The surface this nanobody covers on acetyltransferase YpeA, from Moraxella cuniculi, is a stretch of beta strands and adjoining loops, where hydrophobic side chains lie among charged and polar ones. All structures and outcomes here are computed, with binding predicted from a model's interface score rather than measured.

Target sequence: MVVILDGKTACQWHDLLVHLAYLEQSALPDDAWQVGSIKTMLGQFGAAVAVVVAAKPIDGAMRGDCLQGEAATMWLQQSLADNQLSIVAYCLFQVVFETAEIHRIGTHPDYHRRGLATRLMTAVNQSVAAAGAERLLLEVRADNVAAIGLYQRQGFEPIDVREGYYRTDDGQSVDALIMQQRIHD

Starting nanobody: QVQLQESGGGLVQAGGSLRLSCAASGRTFSDYSTGWFRQAPGKEREFVAAISAKSGKTYDADSVKGRFAISRDNAKNTVYLQMNSLKPEDTAVYYCAAVRYLRFIGSPDRYDYWGQGTQVTVSS

Modelled complex:
Amino acid sequence: MVVILDGKTACQWHDLLVHLAYLEQSALPDDAWQVGSIKTMLGQFGAAVAVVVAAKPIDGAMRGDCLQGEAATMWLQQSLADNQLSIVAYCLFQVVFETAEIHRIGTHPDYHRRGLATRLMTAVNQSVAAAGAERLLLEVRADNVAAIGLYQRQGFEPIDVREGYYRTDDGQSVDALIMQQRIHD
Amino acid sequence: QVQLQESGGGLVQAGGSLRLSCAASGRTFSDYSTGWFRQAPGKEREFVAAISAKSGKTYDADSVKGRFAISRDNAKNTVYLQMNSLKPEDTAVYYCAAVRYLRFIGSPDRYDYWGQGTQVTVSS
């Protein structure tokens, strides 16, 4: 089940932010965003978050593989408060004009190889298309061959390189690869 | 590389109008989204307006919505900021900035190229 939350709502929901920071640490331990960074991003124009719940179908809300809106938000709030769900994957994304961008994406290590990344990307694609996006971008370290391969299998293609964009803790520079997927109606 | 130069600033009475220009040189400017920012003394740079590279879509800050209009002329490699109904609070140095892939519309650190700025002073 994928639930999509508006960034303005999500950035004010402290418990969600803490859960997302936990997922960041679990999925990306060497580069995890903290609560403050997640909150700041989600407060930006056009920001949103998609979450994958390892749980029962949403009762009293919209049915389907991807849900959004007030009823889905309230259901998720109640279900998390009751400790009845786990959020196991996430995508922080943004739509600005005709361009959407994935800023962060991760799956809890215990839930890899279950098609969750594909389901998450399908829901994000549908959401950004509905918001008027014509392309979906992401940045990836040029040395992250595994992630690049994954994104290419999902239909992303390299379109640009930003030399020395990332800096490691030891002061070295790593290029950013800009990848694009066209958004289909 | 893209080089940006602002012009059109000056002194104007409250309620008056100015049009700022951001002239670009260098690479194909039509591939860049452009934003206007302003900075009053002792304050941080504030987002004013942005225009997309390709579609011409715009987004205005709430403080200037309905009074300012951003536009672009790709044939002249120039972006404009039409400022109407000016208020003393609009007094600032105005900066034009550009980036190929706009991600955070109001975040100055996400723009790659900057002009030197032009002063706008609105007298009461």
């Amino acid at each position: 089940m994928v639930v999509i939350l508006d960034g303005k709502t999500a950035c004010q929901w402290h418990d969600l932010l803490v859960h997302l920071a936990y997922l960041e640490q679990s999925a990306l331990p060497d580069d995890a965003w903290q609560v403050g960074s997640i909150k700041t991003m989600l407060g930006q124009f056009g920001a949103a978050v998609a979450v994958v719940v390892a749980a029962k179908p949403i009762d009293g809300a919209m049915r389907g593989d991807c849900l959004q809106g007030e009823a889905a938000t309230m259901w998720l709030q109640q279900s998390l408060a009751d400790n009845q769900l786990s959020i196991v994957a996430y995508c922080l994304f943004q739509v600005v004009f005709e361009t959407a961008e994935i800023h962060r994406i991760g799956t809890h290590p215990d839930y890899h190889r279950r098609g969750l990344a594909t389901r998450l990307m399908t829901a994000v694609n549908q959401s950004v298309a509905a918001a008027g996006a014509e392309r979906l971008l992401l940045e990836v370290r040029a040395d992250n061959v595994a992630a690049i391969g994954l994104y290419q299998r999902q239909g992303f293609e390299p379109i640009d390189v930003r030399e020395g964009y990332y800096r490691t803790d030891d002061g070295q520079s790593v290029d950013a690869l800009i990848m694009q997927q066209r958004i289909h109606d | 590389q893209v080089q940006l130069q602002e012009s059109g600033g000056g002194l104007v009475q409250a309620g008056g109008s100015l049009r700022l220009s951001c002239a670009a040189s260098g690479r194909t400017f039509s591939d860049y989204s452009t934003g206007w920012f302003r900075q009053a003394p002792g304050k941080e740079r504030e987002f004013v307006a942005a225009i997309s590279a390709k579609s011409g879509k715009t987004y205005d800050a709430d403080s200037v919505k309905g009074r300012f209009a951003i536009s672009r002329d790709n044939a002249k490699n120039t972006v404009y900021l039409q400022m109407n109904s000016l208020k003393p609070e609009d007094t600032a140095v105005y900066y034009c900035a550009a980036v190929r892939y706009l991600r955070f519309i109001g975040s100055p650190d996400r723009y790659d190229y900057w002009g030197q700025g032009t002063q706008v002073t609105v007298s009461s």

Residues are numbered sequentially along each chain, not by an antibody scheme. Every mutation is in the binder, and each variant is compared with the reference, the best design so far.

## Variant 1: position 112

The first mutation, D to E at position 112, lengthens an acidic side chain in CDR3. The starting design has no reliable placement on the target, so D112 has no assignable partners. The calculation finds the two about equal. The variant is also unplaced, and the reference stays.

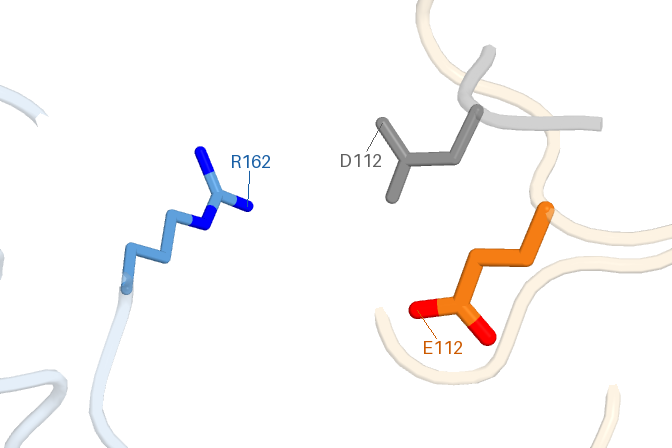
D to E at position 112 near target R162, with the old side chain gray, the new one orange and target residues blue. Only one of the repeated predictions is pictured each time, with dashes for its possible hydrogen bonds; some don't hold up in repeat predictions, and the text doesn't count them.

## Variant 2: position 54

K to R at position 54 changes a CDR2 residue that likewise has no defined contacts. This variant is far superior by the score and becomes the reference. A credible pose appears, with R54 making a backbone hydrogen bond to target E98 and a salt bridge with target E134. Arginine's broad guanidinium group may help settle the loop beside these acids.

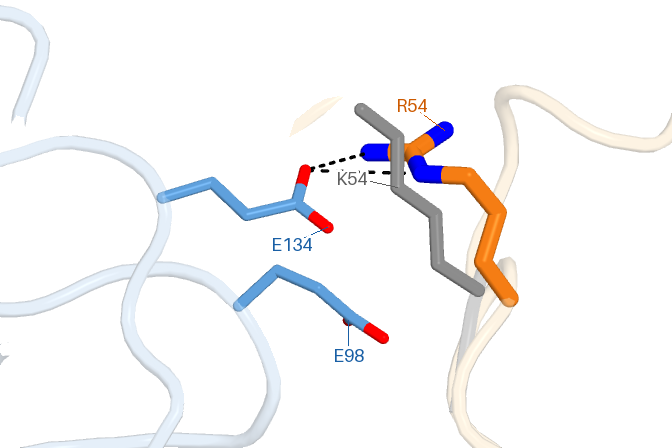
K to R at position 54 with target E98 and E134, the old binder laid onto the new pose.

## Variant 3: positions 53 and 101

A to L at position 53 in CDR2 comes with Y to L at position 101 in CDR3. A53 grazes target E98, and Y101 rests against target R135. The score hardly moves, and neither mutation is kept. L53 finds no lasting partner, while L101 touches target R135, L137 and I159. Hydrogen bonds are both gained and lost in CDR2, so the effects may cancel.

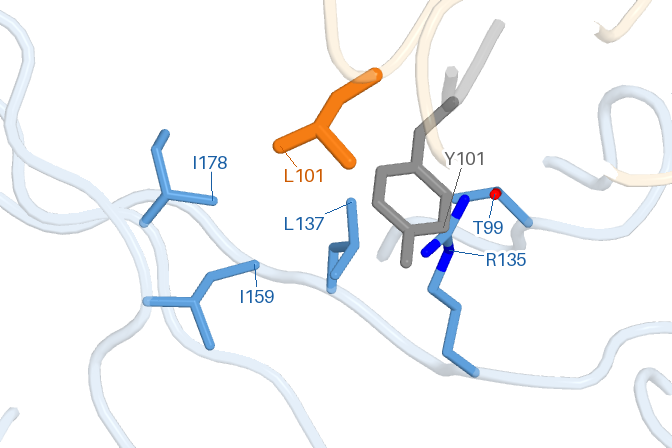
Y to L at position 101, with target R135, L137 and I159.

## Variant 4: position 105

I to F at position 105 alters a CDR3 residue nestled against target F45, V96 and F97. The calculation disfavors it. F105 meets the same hydrophobic residues, so the contacts do not explain the loss; a rigid ring may simply fit less well.

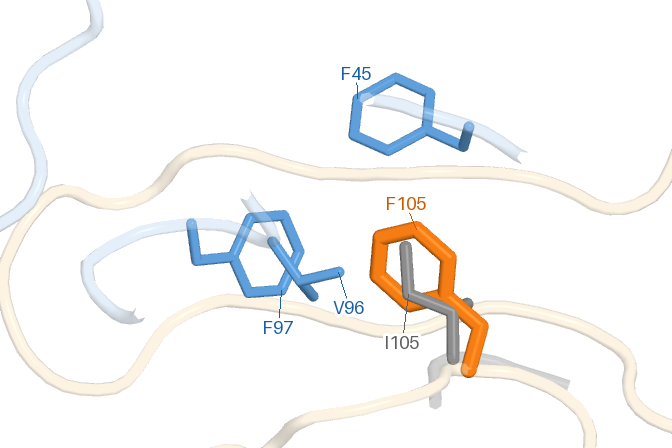
I to F at position 105, with target F45, V96 and F97.

## Variant 5: positions 104 and 105

This variant pairs F to A at position 104 with I to M at position 105. F104 leans on target H103, and I105 lies on the hydrophobic patch just described. The pair is superior by the score, and both mutations enter the reference.

A104 only brushes the target, while M105 retains F45, V96 and F97. Nearby, binder S52 gains a hydrogen bond to target E98 as R54 loses its own. Less bulk and a flexible methionine may let CDR3 seat better, but neither mutation can be credited alone.

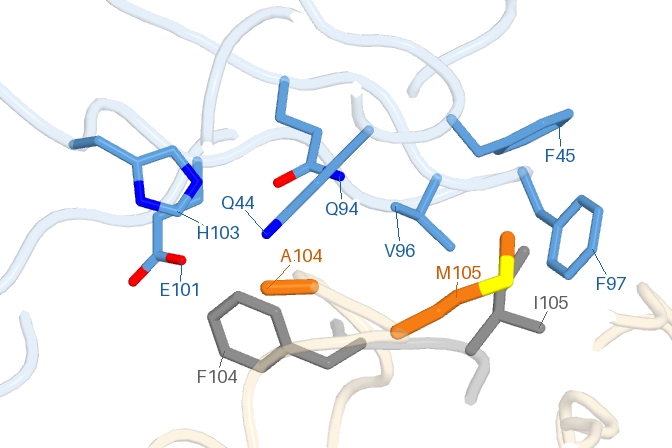
F to A at position 104 and I to M at position 105, with target F45, V96, F97 and H103.

## Variant 6: positions 59 and 101

Y to P at position 59 in CDR2 accompanies Y to H at position 101. Y59 touches target F45, and Y101 now spans target R135, L137 and I159. The result is far inferior by the score, with no dependable pose. Proline restricts the backbone and histidine offers less hydrophobic surface, so either could be responsible.

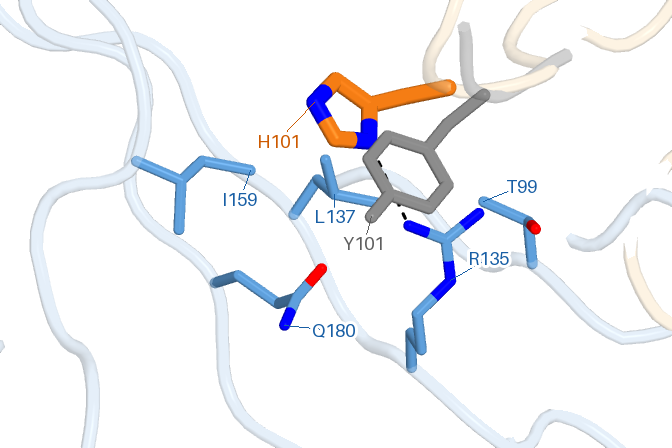
Y to H at position 101, with target R135, L137 and I159.

## Variant 7: position 103

R to H at position 103 replaces a CDR3 arginine that forms salt bridges with target E101 and E139, close to the like-charged target R162. This variant is disfavored by the calculation. The histidine contacts target V96 and hydrogen-bonds to T99, while binder Y101 leaves target R135 and L137. Shorter and mostly neutral, histidine probably cannot serve the acidic pair.

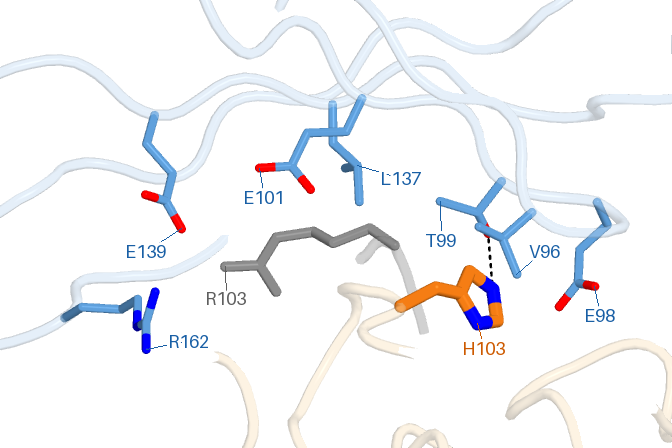
R to H at position 103, with target V96, T99, E101 and E139.

## Variant 8: position 103

R to S at position 103 puts a small polar residue in place of the same salt-bridging arginine. By the score, it is inferior to the reference. S103 touches only target V96, and binder Y101 again slips off R135 and L137. Apparently, little makes up for the missing salt bridges.

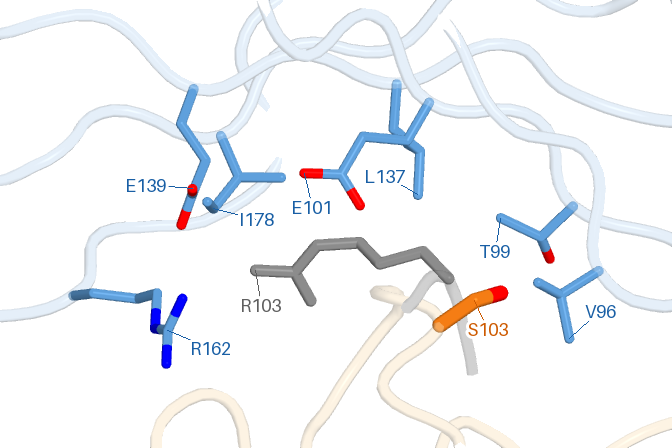
R to S at position 103, with target V96, E101 and E139.

## Variant 9: position 112

With D to Y at position 112, the residue replaced is salt-bridged to target R162 and close to the acidic target D160. The calculation favors the reference. Y112 lies against R162 but cannot pair with its charge, and binder R110 loses a hydrogen bond to target Y165. The salt bridge seems to outweigh any repulsion from D160.

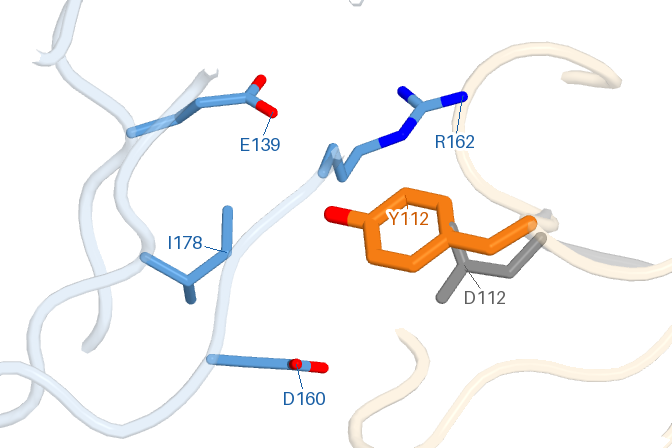
D to Y at position 112, with target D160 and R162.

## Variant 10: position 52

S to R at position 52 enlarges a CDR2 residue that touches target F97 and hydrogen-bonds to E98. The variant is strongly disfavored, and the model can no longer place it with confidence. Despite the negative charge nearby, there is probably too little room for arginine.

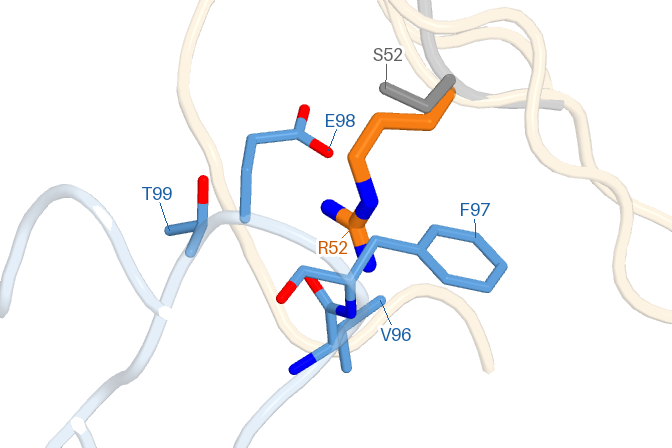
S to R at position 52 with target F97 and E98, the variant laid onto the earlier design's pose.

## Variant 11: position 103

R to L at position 103 trades the partner of target E101 and E139 for a hydrophobic residue. The calculation has no clear preference, so the arginine stays. The pose shifts: L103 contacts target Q94, V96, T99 and E101, with a backbone hydrogen bond to E101, while binder S52 and S55 lose their bonds to target E98. Fresh packing may offset the lost polar contacts.

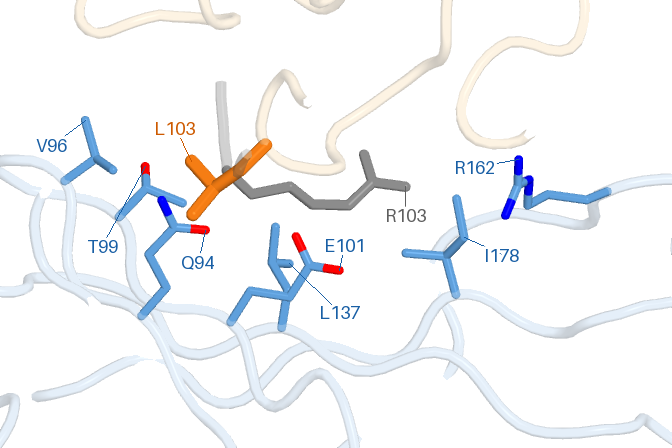
R to L at position 103, with target Q94, V96, T99 and E101.

## Variant 12: position 103

R to K at position 103 keeps the positive charge that faces target E101 and E139. It proves far inferior by the score. No trustworthy pose remains to explain why, though lysine may lack the reach and geometry to bridge both acids. Charge alone appears insufficient.

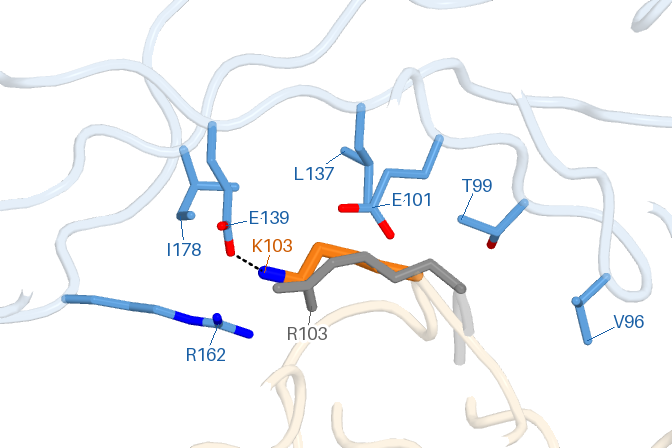
R to K at position 103, with target E101 and E139.

## Variant 13: positions 59 and 110

Y to L at position 59 is combined with R to Y at position 110 in CDR3. Y59 contacts target F45, while R110 forms salt bridges with target E101 and E139 and hydrogen bonds with target H103 and Y165. The calculation heavily disfavors the pair and yields no reliable placement. Losing that polar network is a plausible cause, but the change at 59 could matter too.

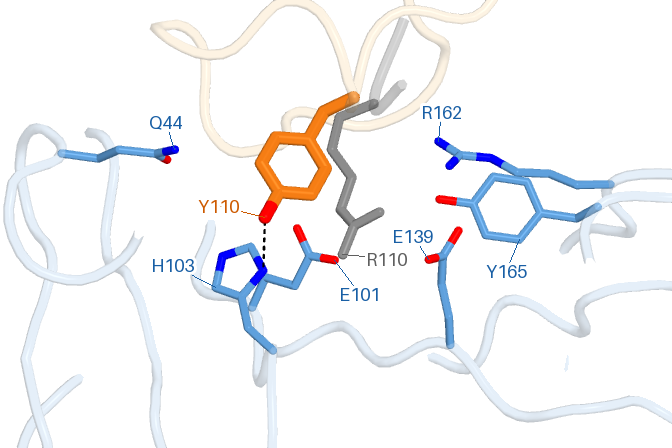
R to Y at position 110, with target E101, H103, E139 and Y165.

## Variant 14: position 106

G to E at position 106 adds a side chain where CDR3 has no persistent target contact. Favored by the calculation, this variant becomes the reference. E106 lies against target Q44 and hydrogen-bonds to the backbone of F45, probably giving the loop an extra anchor.

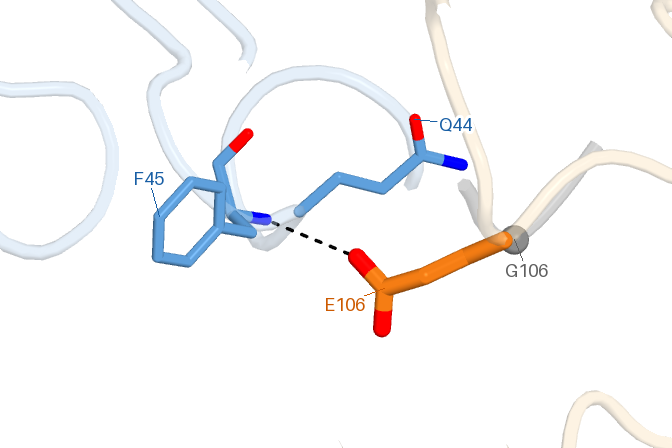
G to E at position 106, with target Q44 and F45.

## Variant 15: position 103

R to L at position 103 returns, now alongside E106, with the arginine still bridging target E101 and E139. This time it is far inferior by the score. L103 contacts target V96, T99, A100 and E101, and binder D109 loses hydrogen bonds to target R162 and Y165. Perhaps E106 hinders the compensating shift seen earlier: a mutation's effect can depend on its background.

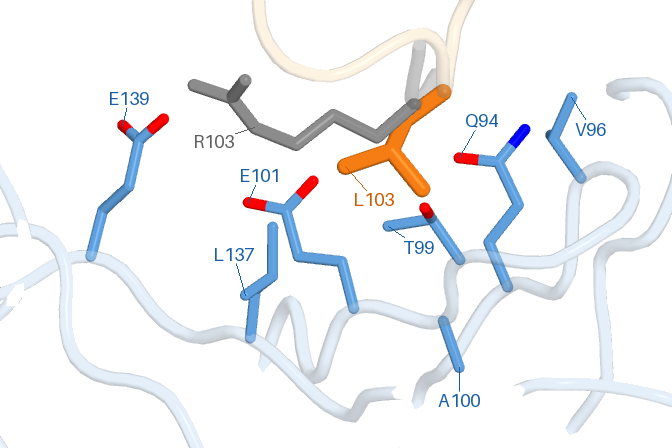
R to L at position 103, with target V96, T99, A100 and E101.

## What the target wants

Variant 14 is the best design, far superior to the start by the score and with a confidently modelled interface. It carries K to R at position 54, F to A at 104, I to M at 105 and G to E at 106.

Final nanobody: QVQLQESGGGLVQAGGSLRLSCAASGRTFSDYSTGWFRQAPGKEREFVAAISARSGKTYDADSVKGRFAISRDNAKNTVYLQMNSLKPEDTAVYYCAAVRYLRAMESPDRYDYWGQGTQVTVSS

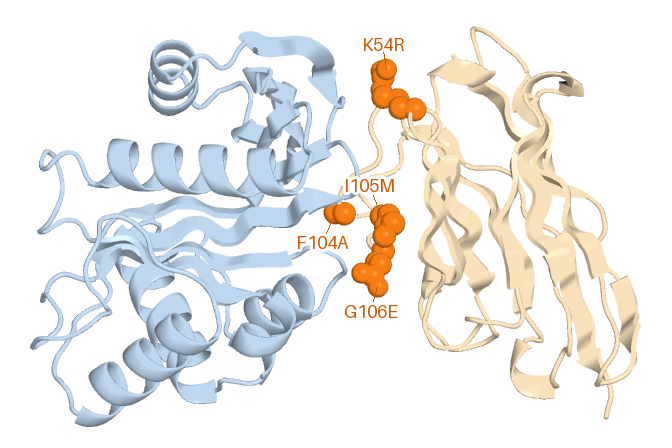
The final complex, with the target pale blue, the binder pale orange and side chains that differ from the start as orange spheres.

In CDR2, the predictions favor a small hydrogen-bonding residue at 52 and arginine at 54, both beside target E98. The arginine's early salt bridge to E134 is absent from the final model, so its advantage is only partly explained.

In CDR3, they favor methionine at 105 against target F45, V96 and F97, together with alanine at 104, and glutamate at 106 by target Q44 and F45. Arginine is preferred at 103, facing target E101 and E139, and aspartate at 112, facing target R162. Binder Y59, Y101 and R110 also carry contacts, though they were changed only in paired mutations.

The calculations argue against a long side chain at 52, an aromatic ring at 105 or 112, and replacing the arginine at 103, even with lysine.